# Fitting an antibody Fv to a RidA family protein

A tryptophan on a helix is the landmark of this site on the target, a RidA family protein. Around it lie methionines, a leucine, several glycines and a few acidic residues.

Target sequence: MNPPRHALFVGLVFNEQDEPAEVVYIGAVPHYVILDDGFRRHVEAETVDRQVLELLRQQILANRELVTQGMLSMLGKDDLFTKAMIDASVQNIDRHVDVLFEQGLPEDTRTWLGMLGFKVVVNVHGEVVRLDAPGQEDWGGE

Starting Fv: VH: EVQLVESGGNLVQPGGSLRLSCEVSGFTLSKSIMSWVRQAPGQGLEWLSIIYPNGGTSYAESVKDRFTISRPDSKNTLYLQMNSLRAEDTGTYFCARISFRYLFGMDVWGQGTTVTVSS VL: DIQMTQSPSSLSASVGDRVTITCQASQDIGYSLNWYQQKPGKAPKLLIYGASKLFTGVSSKFSGSGSGTHFTLTISSLQPEDIATYYCQQHNMYSSSFGGGTKVEIK

The two are predicted to dock like this:
Amino acid sequence: MNPPRHALFVGLVFNEQDEPAEVVYIGAVPHYVILDDGFRRHVEAETVDRQVLELLRQQILANRELVTQGMLSMLGKDDLFTKAMIDASVQNIDRHVDVLFEQGLPEDTRTWLGMLGFKVVVNVHGEVVRLDAPGQEDWGGE
Amino acid sequence: EVQLVESGGNLVQPGGSLRLSCEVSGFTLSKSIMSWVRQAPGQGLEWLSIIYPNGGTSYAESVKDRFTISRPDSKNTLYLQMNSLRAEDTGTYFCARISFRYLFGMDVWGQGTTVTVSS
Amino acid sequence: DIQMTQSPSSLSASVGDRVTITCQASQDIGYSLNWYQQKPGKAPKLLIYGASKLFTGVSSKFSGSGSGTHFTLTISSLQPEDIATYYCQQHNMYSSSFGGGTKVEIK
């Protein structure tokens, strides 16, 4: 018996026309609803969320100090997303991803990320085509 | 190359209005967290307002409902609209960039612009 | 609203002295505390972020420590160029507040 899954980035996922993707459940499985010229395309949330986590892991490995310090400052060391991203920097993310999907992100964490400019843009096939992240201007080295 | 330059400080009467500007260069304003901070003569720093990349705003209680922070999309300029000004609003007004990299530290400041509210 | 109480409000010390400034928050703010230096007639400059991390280009004679509600800024050897007012600042998702400042002078 599997615990229910959560869409990790509720309120943070958009199509290429900047229209928000809502989340619906088909059974116990969350889906992002990607609008395609009025047509509602359902994509399993885990498919999108794993692409985001991989992109974040790549940015953590490339910019480790900046990302971990920013997350610790704003989300705290006890935040599940912060723990998962710190563990990604030691390449152990697979063991924590199931816990993350089981517990989800707190609504305050998602709101905070959105305020700071965190944004996932997906195409009509459910592929992440852009990830906007907090502090991205600073990551290129001024 | 990163630079903030405030302007628009002036002498105004109580109850008046004033709009301060902060010209931004060397970074993308719309993707940045920006803030206004003031300092009365001989006094400490007072945080006033913040604007986030998504357009969300927040204000100190002392200026809530009187001051408005904004950054129109077509400009590289941050504004502070100040209405119903009081003598207590007299001071130097700084714009500042808040840095995620430096854990919400204000890493860039303008030189300040002076507002005097006097009869 | 989080209140930041900074002490002392002013101090006078000799060149070479170790100077300690404290800042207390009215509630637990974790490590979300920054320190600024402001010289007369100038804008503030960031010194310390995240309670203890040194901002780029800042001398290692400055150090910060603490977490939760009690924080300390230390100047290991006071020099004339350190004459300034020092401010602590807390931040959260929606607001910020500064301490009242500590004016540092040379005897």

Every structure and binding outcome here is a computed prediction, with no experiment behind it. Numbering is sequential along each chain, not an antibody scheme. Binder residues are marked heavy or light, and the reference is the best design so far.

## 1. Heavy F100L/F104D

Heavy F100L/F104D sends predicted binding far below the reference. In the starting CDR-H3, heavy Phe100 lies against target Gly70, Trp112, Leu116, Pro134 and Gly135, while heavy Phe104 meets target Met74 and Leu116. The variant has no reliable pose. Putting a carboxylate against nonpolar side chains is a plausible cause, though the swaps cannot be separated.

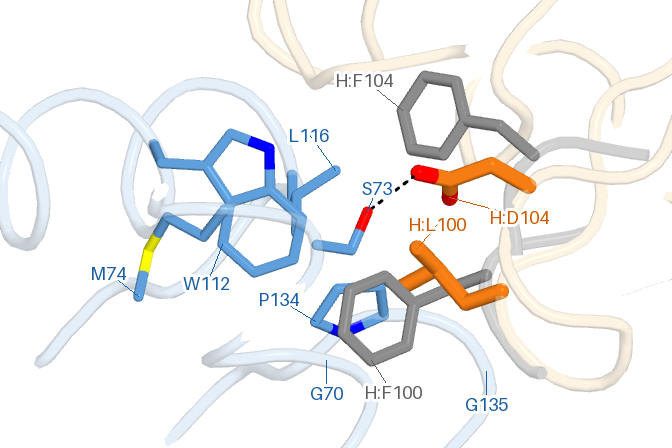
Heavy F100L/F104D, with old side chains gray, new ones orange, and target residues including Met74, Trp112 and Leu116 blue. The close-ups each come from a single predicted structure, whose polar contacts are dashed; only those that persist from model to model count as bonds in the text.

## 2. Heavy F100R

Heavy F100R badly hurts modelled binding. Arginine replaces the ring that lay between target Leu116, Pro134 and their neighbours, and the Fv can no longer be placed with confidence. This largely nonpolar patch probably offers too little to repay stripping water from a charged group.

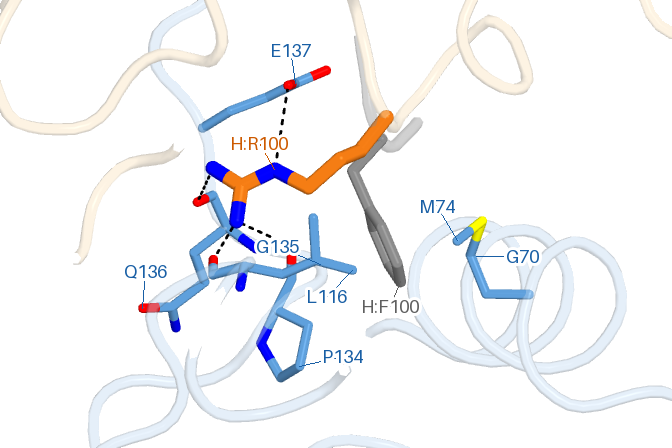
Heavy F100R near target Met74, Leu116, Pro134 and Gly135.

## 3. Heavy N54T/F104M

In the model, heavy N54T/F104M appears to leave the Fv much worse at binding. Heavy Asn54 in CDR-H2 originally touches target Gly114 and Met115, and heavy Phe104 covers target Met74 and Leu116. Both swaps are chemically mild, yet no dependable pose emerges, so the contacts cannot explain the loss.

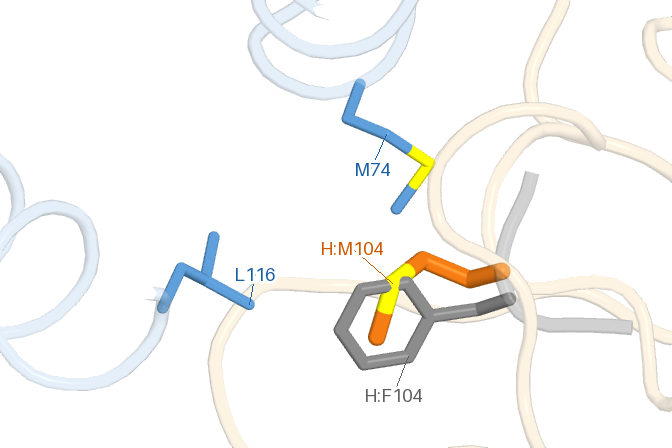
Heavy F104M beside target Met74 and Leu116.

## 4. Light Y94P

For light Y94P, the prediction is essentially no change from the reference. Light Tyr94 in CDR-L3 rests on target Met115, whereas proline makes no lasting contact. Elsewhere, heavy Asn54 gains a backbone hydrogen bond with target Met115, and light Met93 reaches target Leu116. These may compensate, or the tyrosine may contribute little. The swap is not kept.

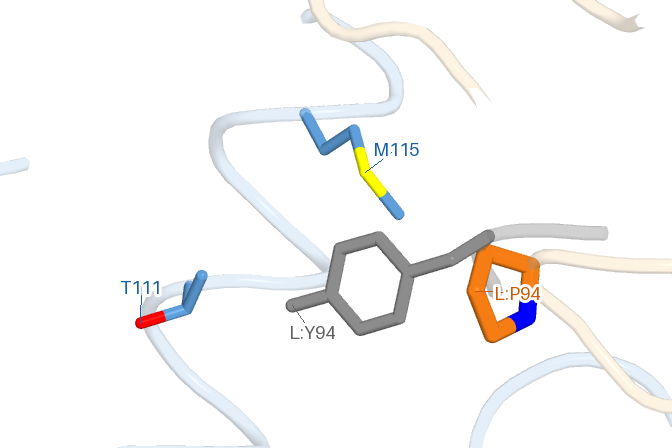
Light Y94P with target Thr111 and Met115.

## 5. Light M93R

Light M93R puts predicted binding above the reference. Both side chains lie against target Trp112, but arginine can offer an indole ring a cation–π interaction, which may be its advantage. Heavy Tyr52 also gains contact with that tryptophan and heavy Asn54 forms a backbone hydrogen bond with target Met115, while heavy Ile33 leaves target Leu116. This becomes the reference.

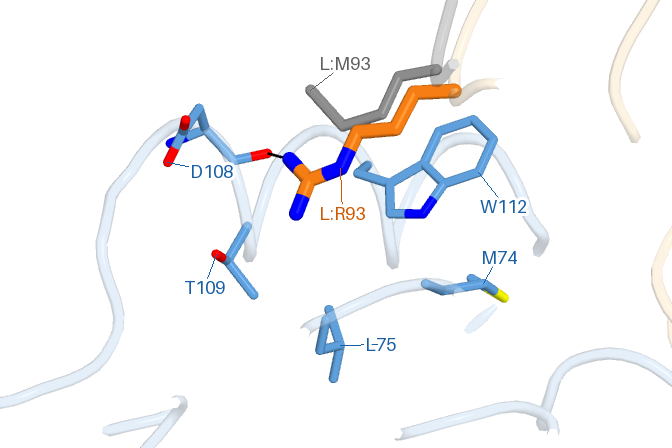
Light M93R among target Met74, Asp108 and Trp112.

## 6. Heavy G56V/F100V

Heavy G56V/F100V helps computed binding. Heavy Gly56 in CDR-H2 only grazes target Met115, and valine supplies a side chain to rest against it. Heavy Val100 keeps the phenylalanine's current contacts with target Met74 and Gly135, gives up Pro134, and adds a backbone hydrogen bond to target Asp138.

Heavy Arg101 trades target Leu66 for Trp139. The heavy Asn54 backbone bond disappears, as does a salt bridge from light Lys53 to target Glu65. Either valine could account for the net gain, and both are carried forward.

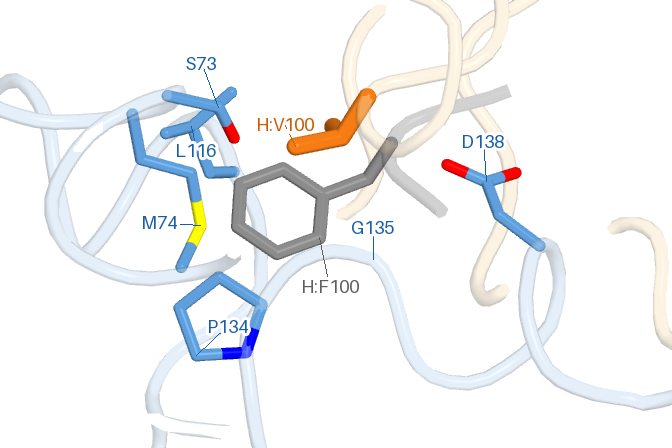
Heavy F100V with target Met74, Pro134, Gly135 and Asp138.

## 7. Heavy P53V/F104L

As modelled, heavy P53V/F104L appears to make the Fv a better binder. Heavy Val53 retains proline's contacts with target Leu116 and Gly117 and adds a main-chain hydrogen bond with target Met115, plausibly because valine has the amide hydrogen that proline lacks. Heavy Leu104 sits on target Met74 and Trp112, where the phenylalanine had been touching Trp112 and Leu116.

Light Arg93 also gains a hydrogen bond to the backbone of target Asp108. The pair enters the reference, with neither swap's share isolated.

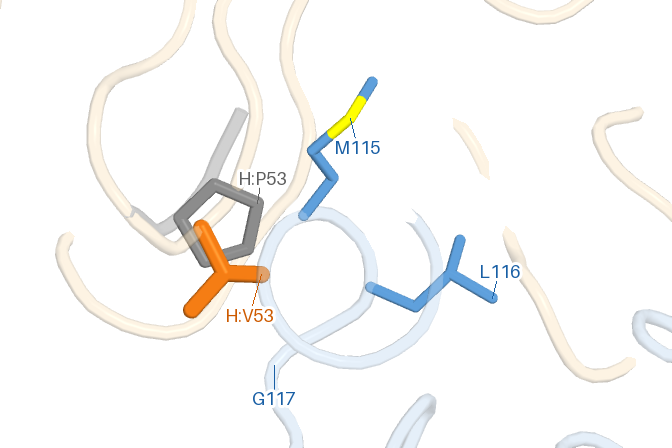
Heavy P53V alongside target Met115, Leu116 and Gly117.

## 8. Heavy N54Y/V100R

Heavy N54Y/V100R is a predicted step back from the reference. Heavy Tyr54 only skims the surface, losing asparagine's fit against target Gly114 and Met115. Heavy Arg100 stays on target Leu116 but abandons valine's other partners for target Trp139, Gly140 and Glu142. The pose shifts, and despite new light-chain contacts, heavy residues 99 to 101 all lose their hydrogen bonds to target Asp138. One or both larger side chains may not fit the earlier arrangement.

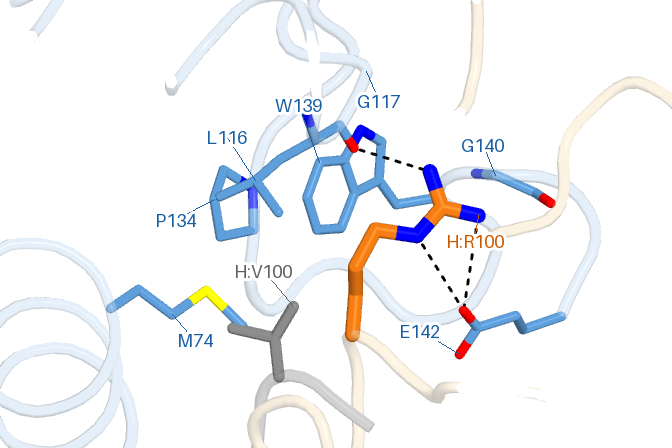
Heavy V100R with target Leu116, Trp139, Gly140 and Glu142.

## 9. Light R93L

With light R93L, predicted binding is down against the reference. By now light Arg93 touches target Trp112 and holds target Asp108 through both a salt bridge and a hydrogen bond to its backbone. Leucine keeps the tryptophan contact and adds target Met115, but makes neither polar link. Heavy Tyr52 also loses target Trp112. Extra nonpolar contact here apparently does not cover these losses.

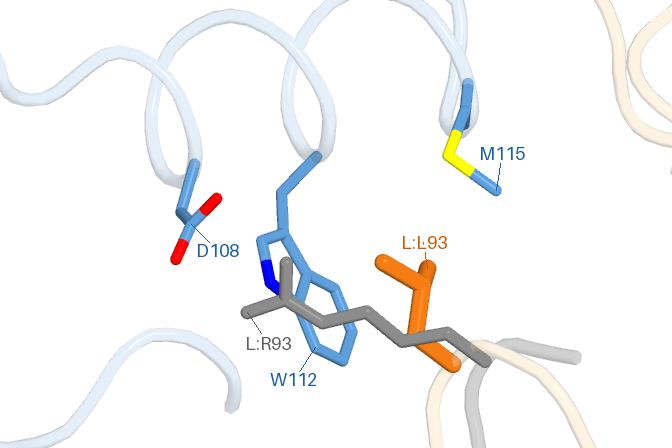
Light R93L near target Asp108, Trp112 and Met115.

## 10. Heavy S32T/Y52E

Heavy S32T/Y52E severely hurts computed binding. Heavy Ser32 in CDR-H1 hardly reaches target Glu137, whereas heavy Tyr52 lies against target Trp112 and Met115. No trustworthy pose remains. Replacing that aromatic ring with a charge is the likelier cause, although the threonine is not cleared.

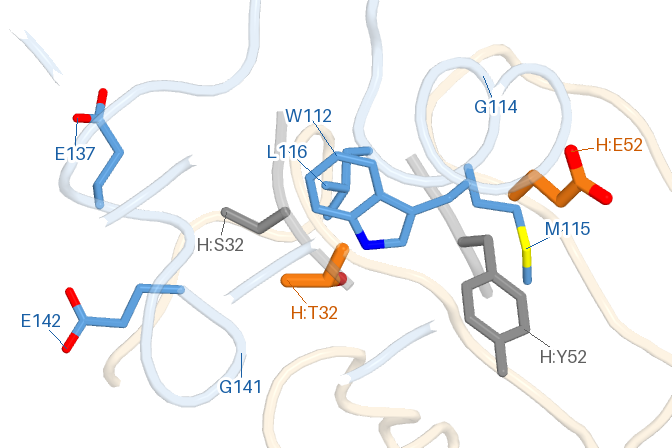
Heavy S32T/Y52E with target Trp112, Met115 and Glu137.

## 11. Heavy Y52E/V100D

In the model, heavy Y52E/V100D appears to leave a far poorer binder, again without a reliable pose. One acid replaces the tyrosine on target Trp112 and Met115, and another replaces the valine on target Gly70, Leu116, Pro134 and Gly135. Burying either is probably costly, and target Glu137 and Asp138 may add repulsion.

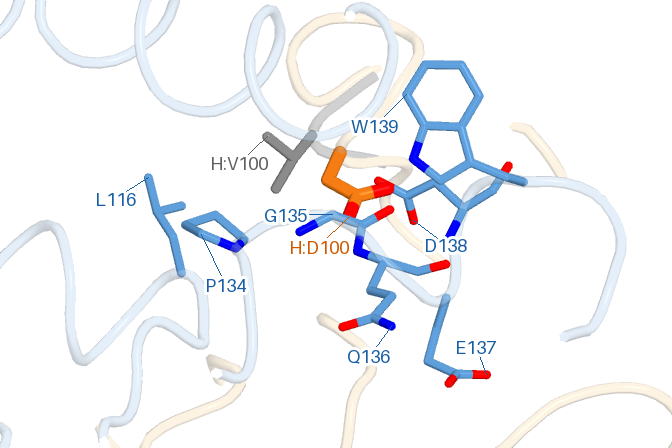
Heavy V100D, with the variant laid onto the earlier design's pose, near target Leu116, Pro134 and Asp138.

## 12. Heavy T28S/light R93Q

For heavy T28S/light R93Q, predicted binding is about unchanged. Heavy Thr28 in CDR-H1 hydrogen-bonds to target Glu137, while serine merely brushes target Gly141. Light Gln93 loses arginine's links to target Asp108 and scarcely reaches Trp112. The contacts do not explain this tolerance, which cautions against calling the salt bridge essential. The reference stays.

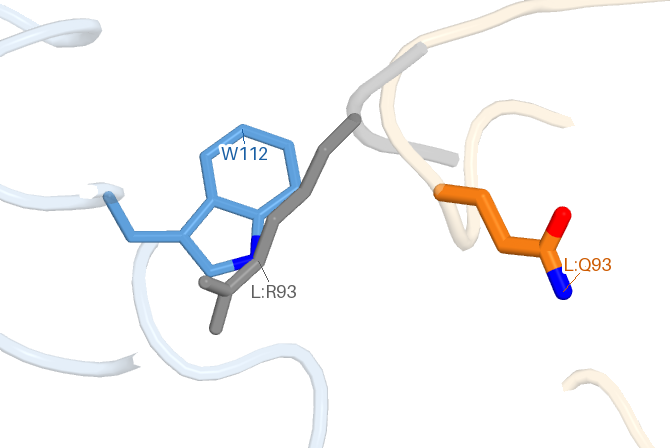
Light R93Q beside target Trp112, with the old binder laid onto the new pose.

## 13. Heavy T28R

Heavy T28R leaves predicted binding level with the reference. Arginine exchanges threonine's bonds to target Glu137 for one to the backbone of target Gln136. Heavy Lys31 gains a salt bridge with target Asp132 but also approaches the like-charged target Arg130, and heavy Val100 loses its bond to target Asp138. Gains and losses may cancel, and the swap is not kept.

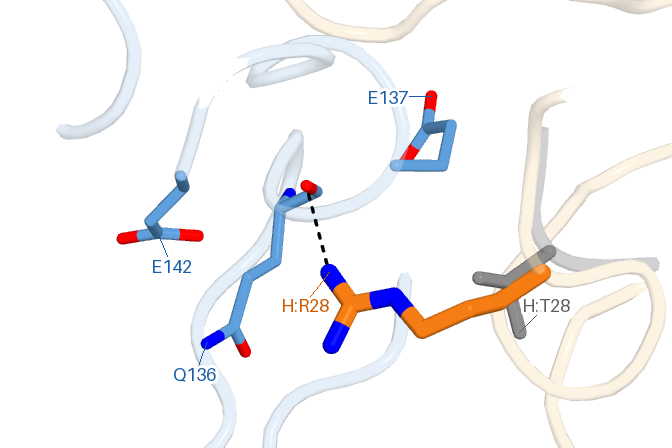
Heavy T28R with target Gln136, Glu137 and Glu142.

## 14. Heavy L104F/light R93M

Heavy L104F/light R93M, which restores two starting residues, hurts modelled binding. Heavy Phe104 keeps target Trp112 but touches Leu116 in place of Met74. Light Met93 lies on target Trp112 and Met115 without the links to Asp108. That resembles the leucine in variant 9, suggesting the light swap bears at least part of the cost.

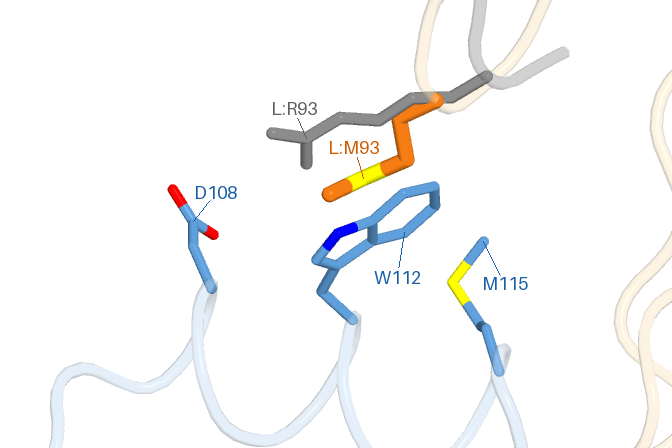
Light R93M near target Asp108, Trp112 and Met115.

## 15. Heavy G26A/V56I

As modelled, heavy G26A/V56I appears to make the Fv no better or worse at binding. Heavy position 26 has no persistent target contact either way, and heavy Ile56 meets target Met115 just as valine does. The extra carbon seems to add nothing, and the reference stands.

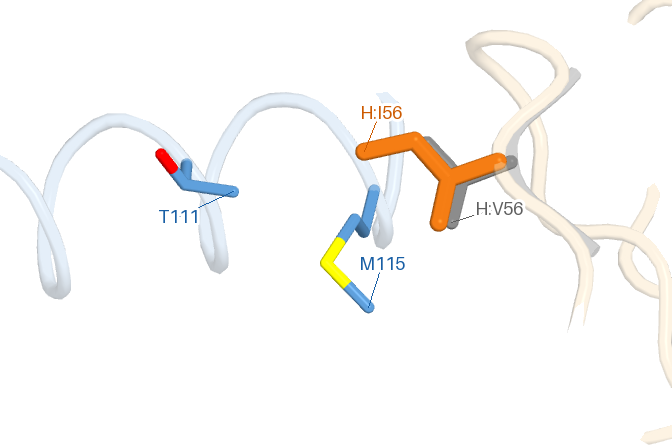
Heavy V56I beside target Thr111 and Met115.

## The resulting design

The best design is variant 7, which carries heavy P53V/G56V/F100V/F104L and light M93R. It is predicted to bind far better than the start, with a confidently modelled interface.

Final Fv: VH: EVQLVESGGNLVQPGGSLRLSCEVSGFTLSKSIMSWVRQAPGQGLEWLSIIYVNGVTSYAESVKDRFTISRPDSKNTLYLQMNSLRAEDTGTYFCARISVRYLLGMDVWGQGTTVTVSS VL: DIQMTQSPSSLSASVGDRVTITCQASQDIGYSLNWYQQKPGKAPKLLIYGASKLFTGVSSKFSGSGSGTHFTLTISSLQPEDIATYYCQQHNRYSSSFGGGTKVEIK

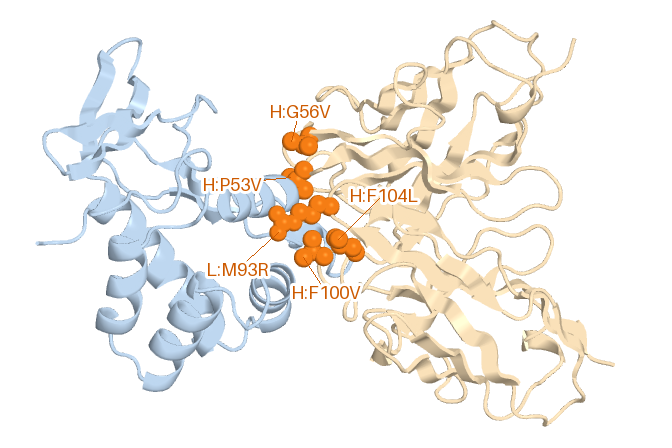
The whole final complex, with the target pale blue, the binder pale orange, and side chains that differ from the start as orange spheres.

## What this target wants

The predictions favor nonpolar cover for target Met74, Trp112, Met115 and Leu116. The best combination uses tyrosine at heavy 52, valines at heavy 53, 56 and 100, and leucine at heavy 104, though the aliphatic residues arrive in pairs and their individual worth is unknown. Hydrogen bonds surround this core, from heavy Val53 to the backbone of target Met115 and from heavy 99 to 101 to target Asp138.

At light 93, beside target Trp112 and Asp108, arginine is favored over methionine or leucine, and glutamine is tolerated in the one pairing tried. Heavy 26 and 28 and light 94 look permissive, and heavy 56 also accepts isoleucine.

The predictions argue against charge in the core, since every variant with a charged residue at heavy 52, 100 or 104 fares worse, although only arginine at heavy 100 is tested alone. They also suggest keeping heavy Asn54, as both paired variants that replace it lose predicted binding.